# Changing a minibinder against 5-formyltetrahydrofolate cyclo-ligase

The target was 5-formyltetrahydrofolate cyclo-ligase from Gammaproteobacteria.

Target sequence: MTVSNLIATKNGTSPANQLRHTLRERRRSLSRAEQTANAEAAAGHLIRWGIFLRYQSIALYHACDGELDPSPIIHRGFSYGKKLYLPVLRGGNKNALWFVPHHPEQRMWKNRFGIDEPDSGRNGRIAPWGLDLILLPLVGFDQMGNRLGMGGGFYDRTLAFLKWRSHWHRPTLIGMAHECQRLQKIEAHSWDIPLDGIVSESGVQLIDKGKA

Starting binder sequence: MVTIRARVKFYDKNGELLEEFVELFEISDEDIENATSEEFPEEDDKGLPKVPINFYGVDKLSPNSRKVLKKYSKKHLKAMAKFLDADSVELFVL

This is the structural model for those sequences.
Amino acid sequence: MTVSNLIATKNGTSPANQLRHTLRERRRSLSRAEQTANAEAAAGHLIRWGIFLRYQSIALYHACDGELDPSPIIHRGFSYGKKLYLPVLRGGNKNALWFVPHHPEQRMWKNRFGIDEPDSGRNGRIAPWGLDLILLPLVGFDQMGNRLGMGGGFYDRTLAFLKWRSHWHRPTLIGMAHECQRLQKIEAHSWDIPLDGIVSESGVQLIDKGKA
Amino acid sequence: MVTIRARVKFYDKNGELLEEFVELFEISDEDIENATSEEFPEEDDKGLPKVPINFYGVDKLSPNSRKVLKKYSKKHLKAMAKFLDADSVELFVL
């Protein structure tokens, strides 16, 4: 397999970082109306796909920087009595995440990366294997389920335990992204944890990984 | 296909419970074949903690299913223990 984005620049700009920049600019170029329409369409697709019939404990995120916004799913999940969770920094230089309960009208604060976290601290926190589903934001994705994240590796480190999870079921991983963030191919490393599916304004796409 | 329902508990150095969950462990006929048909050298689990994992209730399982459970769950449980900073793990077949 030829790795198409390994053209090295010697002066500190990796192909992956250049690609992240390009994809973030594409995401930012969507109008607010387009972002809102995409968020509603994606939520509709998830509901029709049966997200609330399939899963009880669901981690999501508060969108920033033009990310596909899961707010419509969050609101409907509350009304369906689902257990919703948001990621919080683990602390202690772990560069990984815990997940804490999310409630309506919960107070929020911004962590050191500018990302909203519940003001409840770590009360009720759970590890990622305690969740049925994780919806995670993407910078980029391809149709094989490879993903490009923010570059800090937080989800990769949090989900690393899945490398050895051939016989355990939880969690399901579905990435959320606008279609403009789709790539033809992303170079995957052996330690990367691929997605189980992707949702965009175009629909839910499940990734065929063969037999579990 | 054999499905094993298991409760898993993680403890700190003081014996305090850090995490507990129930999960399903699915074993295919191919998994049994692979686990019983070959002699396996000790595999390097570099980067995983050296925590004891105690298995309980495994006498309820066939010898082949017991072997698969123990063989394929250890690295996964050690990775979870690493995440939790756990010092020991217990797995109970339900």

All structures and effects on binding described here are a prediction model's presumably sensible estimates, and none was measured.

## K75D/D85Y

In the starting binder, Lys75 on helix 2 lay against target Trp164, and loop residue Asp85 formed salt bridges with target Arg90 and Lys94. Changing them to aspartate and tyrosine, respectively, was predicted to be tolerated without gain, so the start remained the working design. Asp75 still met Trp164, while Tyr85 rested against Arg90 and Lys94, perhaps making up in packing what it lost in charge pairing.

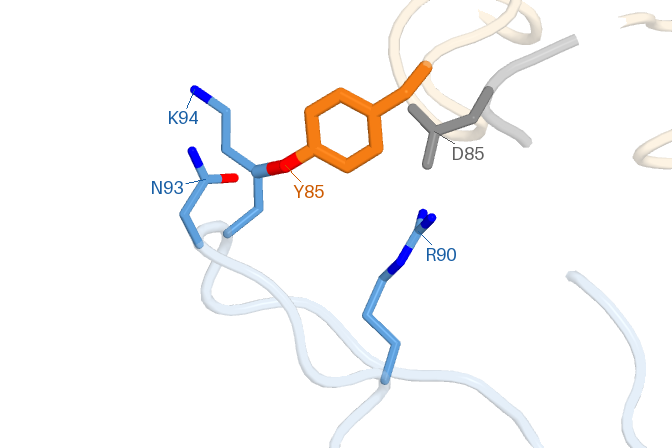
D85Y, with the old side chain in gray, the new one in orange, and target Arg90, Asn93 and Lys94 in blue. Only one of the repeated predictions is pictured each time, with dashes for its possible hydrogen bonds; only those that persist from model to model count as bonds in the text.

## F21E

Binder Phe21, on strand 2, leaned on target Trp129. With glutamate in its place, predicted binding was about the same. Glu21 stayed against the tryptophan and added a hydrogen bond to it, suggesting that a polar contact could stand in for an aromatic one. The change was not kept.

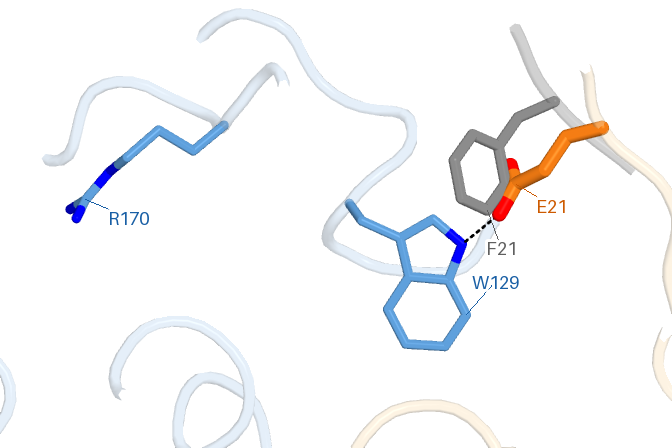
F21E beside target Trp129 and Arg170.

## F25R

Farther along strand 2, binder Phe25 contacted target His167 and Trp168. Arginine here was expected to leave affinity much as it was, and was set aside. It met the same residues and hydrogen-bonded to the His167 backbone, so its long side chain probably covered for the missing ring.

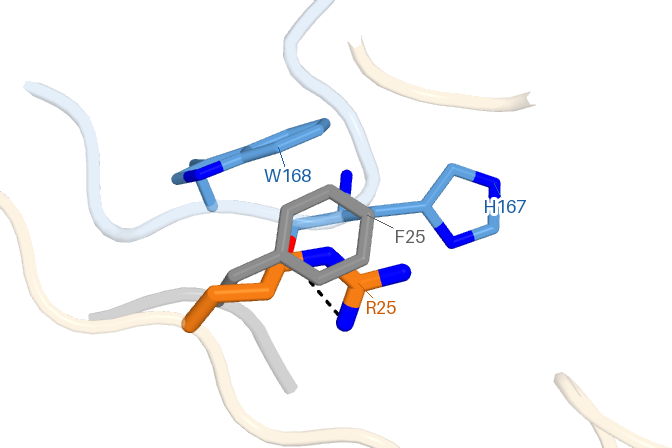
F25R with target His167 and Trp168.

## D31I

Asp31, on the binder's helix 1, touched target His167 and formed a hydrogen bond with it. Isoleucine was predicted to be tolerated but offered no advantage. Ile31 only grazed the histidine, which suggested that the aspartate's bond had contributed little. The working design stayed as it was.

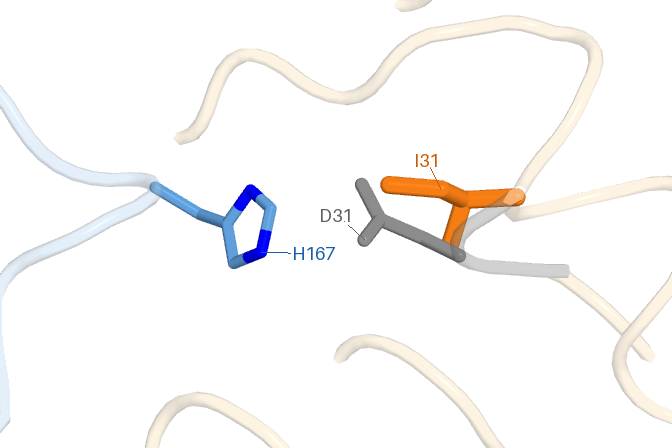
D31I near target His167.

## H76Y

Binder His76, on helix 2, sat among target Phe161, Trp164, Arg165 and Trp168, hydrogen-bonding to the last. Predicted binding hardly moved with tyrosine, and histidine was retained. Tyr76 bonded to Arg165 and reached His167 but lost Trp168, as did binder Glu23 and Phe25. The larger ring seemed to redistribute contacts without improving the fit.

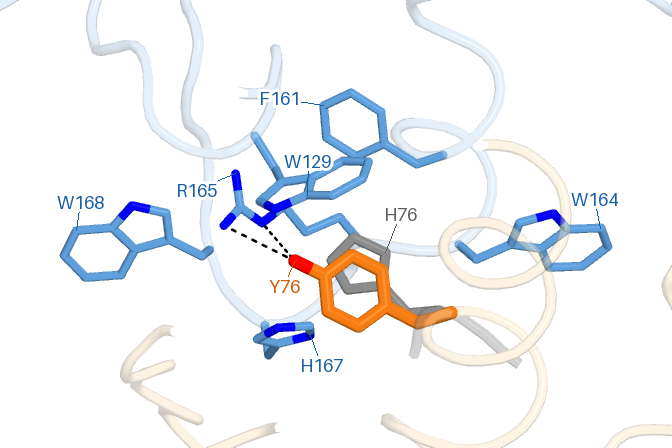
H76Y among target Phe161, Trp164, Arg165, His167 and Trp168.

## S73M

Ser73, also on the binder's helix 2, only brushed target Trp168. Methionine was predicted to be neutral and was not adopted. It did settle against Trp168, but binder His76 lost its hydrogen bond to that residue and its contact with target Phe161. Filling one gap may have cost as much nearby as it gained.

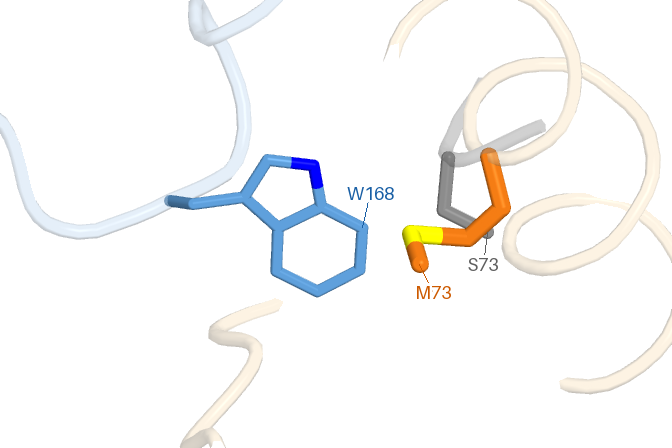
S73M next to target Trp168.

## L24E/G47D

This variant placed acidic side chains at binder Leu24, on strand 2, and Gly47, in a loop. The leucine had skimmed target His167, Trp168 and His169, and the glycine had no consistent partner. The pair was expected to have little effect on affinity, and neither change was kept. Glu24 remained at the margin, while Asp47 reached target Trp164, apparently too little to matter overall.

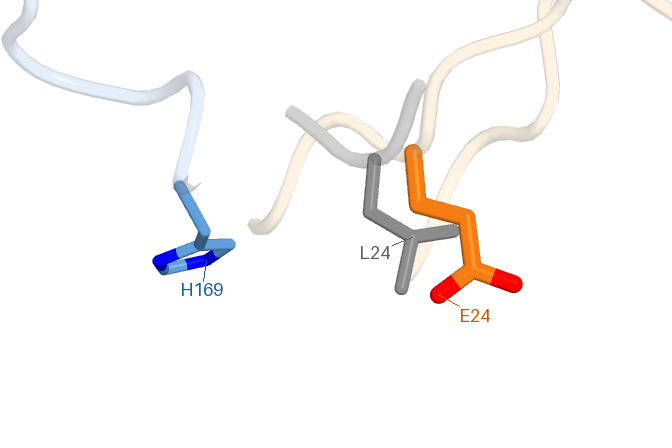
L24E near target His169.

## D31E

Binder Asp31, the hydrogen-bond partner of target His167, was lengthened to glutamate. Predicted binding was stronger, and this variant became the working design. Glu31 made the same kinds of contact with His167, so the contacts alone did not explain the gain. One reading, consistent with the neutral isoleucine variant, is that an extra methylene gave a previously marginal hydrogen bond better geometry.

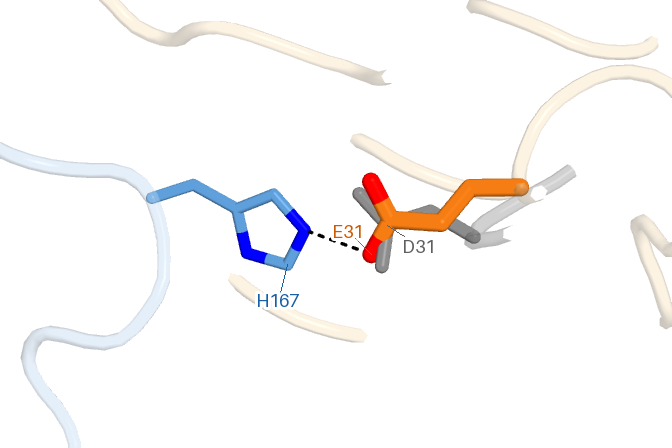
D31E beside target His167.

## V8I/F21R

Binder Val8, on strand 1 and barely within reach of target Trp168, became isoleucine, while Phe21, which rested on target Trp129, became arginine. Together they were predicted to be damaging and were dropped.

Ile8 gained contact with Trp168, but Arg21 made only glancing contacts with target Ile126, Trp129, Gly130 and Arg170. Binder Glu23 also lost its packing against Arg170 and its hydrogen bond to that residue's backbone. A positive charge near Arg170 may have been unfavorable where glutamate had been acceptable, although neither change was tested alone.

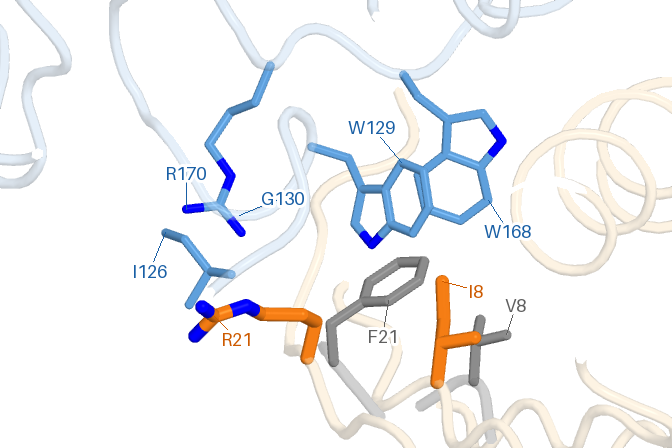
V8I/F21R with target Ile126, Trp129, Gly130, Trp168 and Arg170.

## E19D/K75R

Binder Glu19, on strand 2, lightly touched target Ala127 and Trp129, and binder Lys75 lay along target Trp164. Swapping them for aspartate and arginine, respectively, preserved their charges. The combination was expected to enhance affinity, and both changes joined D31E in the working design.

Asp19 formed a hydrogen bond with Trp129, while Arg75 stayed against Trp164. The shorter acid may have been better placed, and arginine's flat, charged end often suits an indole ring. Either change or both could have been responsible.

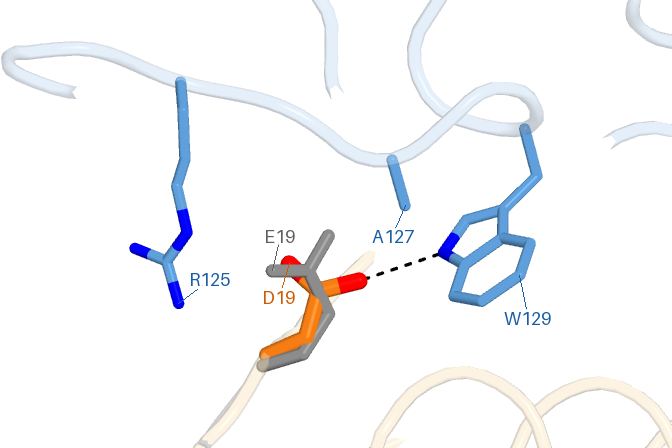
E19D with target Arg125, Ala127 and Trp129.

## E23D

Binder Glu23, on strand 2, contacted target Trp168 and Arg170, forming a salt bridge with the arginine and a hydrogen bond to its backbone. Shortening it to aspartate was predicted to be advantageous, and the change was carried forward.

Asp23 gave up the salt bridge but nestled against target Trp168, His169 and Arg170, bonding to the backbones of the latter two. Binder Leu24 gained a main-chain hydrogen bond with His169, and binder Ser73 bonded to Trp168. The shorter side chain probably let strand 2 pair more closely with the target loop, outweighing the lost charge pair.

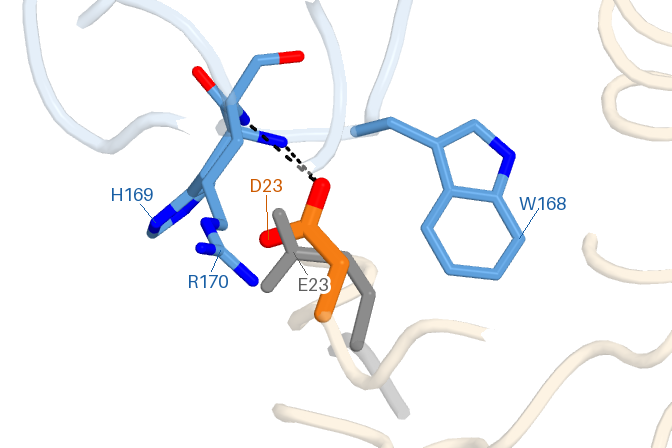
E23D alongside target Trp168, His169 and Arg170.

## S37D

Ser37 lay in a binder loop with no lasting contact to the target. Aspartate left predicted binding essentially unchanged and was not retained. It found no partner either, presumably being too far from the interface to matter.

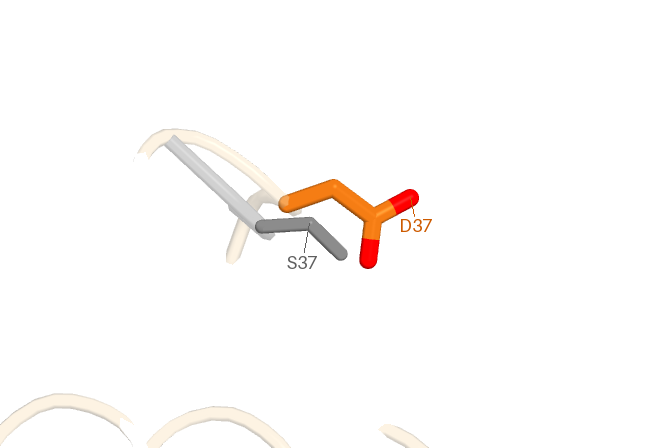
S37D, with no target residue close enough to be drawn.

## L91Y

In the working design, Leu91 on strand 4 rested against target Trp168. With tyrosine there, predicted binding was weaker, so leucine stayed. Tyr91 made no stable target contact, and binder Ala6 also lost Trp168. Binder Asp23 and Leu24 gained hydrogen bonds to that tryptophan, but the bonds from binder Val22 to target Arg170 and from Asp23 to the target His169 backbone disappeared. The bulkier, more polar ring probably disturbed how Trp168 sat, and the neighboring strand contacts with it.

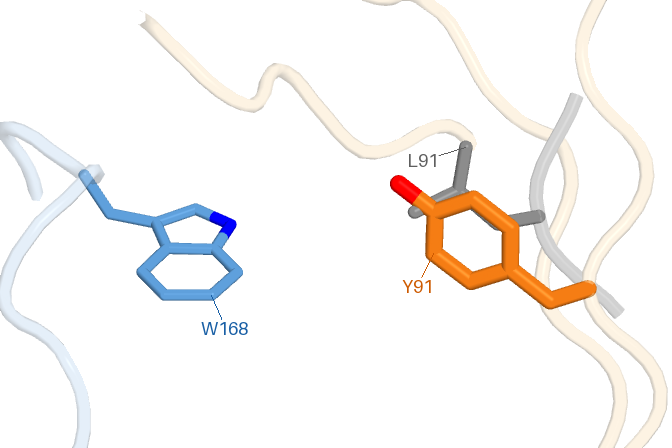
L91Y with target Trp168.

## L48F

Binder loop residue Leu48 touched target Trp164. Phenylalanine was predicted to be tolerated, without a benefit that would alter the working design. Phe48 met the same tryptophan, suggesting that an aliphatic side chain served as well as an aromatic one.

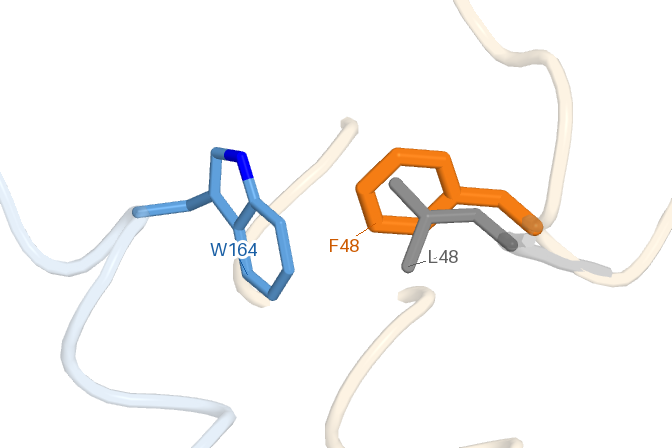
L48F beside target Trp164.

## Y72F

Tyr72, on the binder's helix 2, lay against target His167. Removing its hydroxyl was expected to make little difference to affinity, and tyrosine remained. Phe72 preserved the contact, which therefore seemed to depend on the ring.

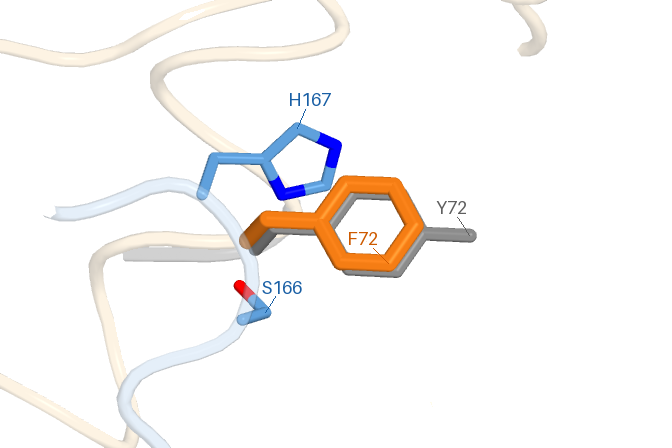
Y72F near target Ser166 and His167.

## F83D

Binder Phe83, on helix 2, contacted target Arg90, Trp98, Pro128, Trp129 and Thr158, and its backbone hydrogen-bonded to Arg90. Aspartate was predicted to be tolerated, though it was not adopted. Asp83 kept Trp129 and took over the salt bridge to Arg90 from binder Asp85, while binder Leu84 lost Trp98. The contacts did not explain why shedding so much packing cost so little.

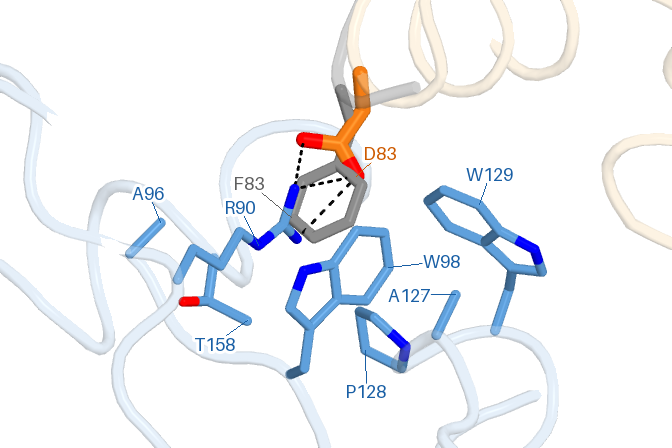
F83D among target Arg90, Trp98, Pro128, Trp129 and Thr158.

## M80I

Met80, on the binder's helix 2, touched target Trp129 and Phe161. Predicted binding was similar with isoleucine, so methionine stayed. Ile80 reached the same aromatic residues, although hydrogen bonds from binder Ser73 to target Trp168 and from binder His76 to the Phe161 backbone were lost. Either hydrophobic shape appeared adequate.

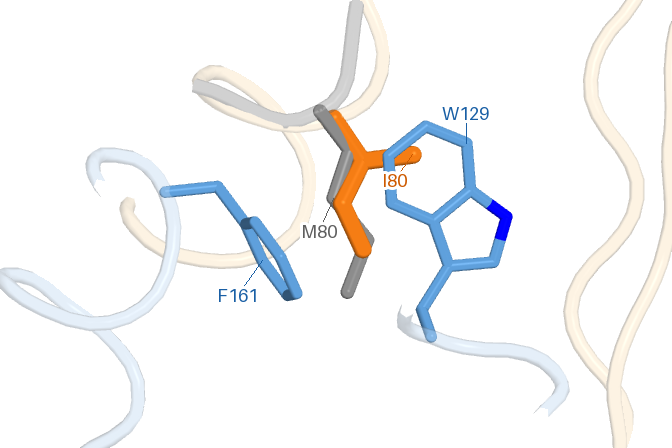
M80I with target Trp129 and Phe161.

## E19D/E23D/D31E/K75R

The best design overall was the working design reached with E23D, which also carried D31E and E19D/K75R. Its predicted binding was far stronger than that of the start, and its interface was modelled with confidence.

Final binder sequence: MVTIRARVKFYDKNGELLDEFVDLFEISDEEIENATSEEFPEEDDKGLPKVPINFYGVDKLSPNSRKVLKKYSKRHLKAMAKFLDADSVELFVL

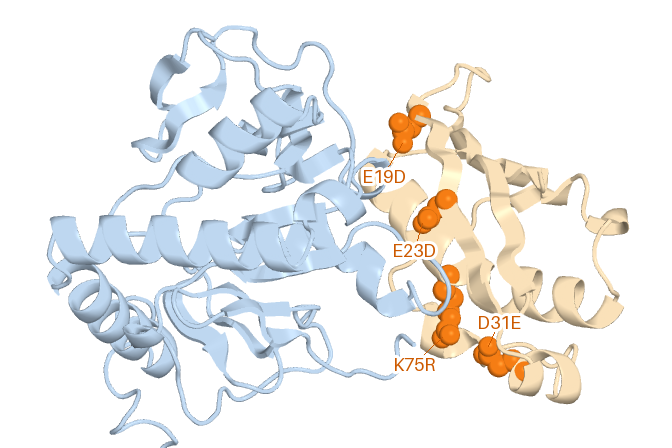
The whole complex, with the target in pale blue, the binder in pale orange and the E19D/E23D/D31E/K75R side chains as orange spheres.

The predictions favored a binder whose strand 2 ran closely along the target loop from His167 to Arg170, held by backbone hydrogen bonds from binder Val22, Leu24 and Glu26. The length of the acidic side chains mattered here: the shorter aspartate was preferred at binder position 23, and the longer glutamate at position 31. Binder Asp19 and Arg75, facing target Trp129 and Trp164, were favored as a pair.

Target Trp168 was best accommodated with leucine rather than tyrosine at binder position 91, alongside binder Ala6, Phe25, Ser73 and His76. Binder Leu48, Ala79, Met80, Phe83 and Leu84 covered the aromatic surface of target Trp98, Trp129, Phe161 and Trp164, and binder Asp85 paired with target Arg90 and Lys94. The positions tested in this second group were permissive, with no predicted gain from the alternatives.

The predictions argued against a bulky, polar ring at binder position 91 and against combining Ile8 with Arg21. Both variants lost hydrogen bonds between strand 2 and target His169 or Arg170, which made that pairing the feature most worth preserving.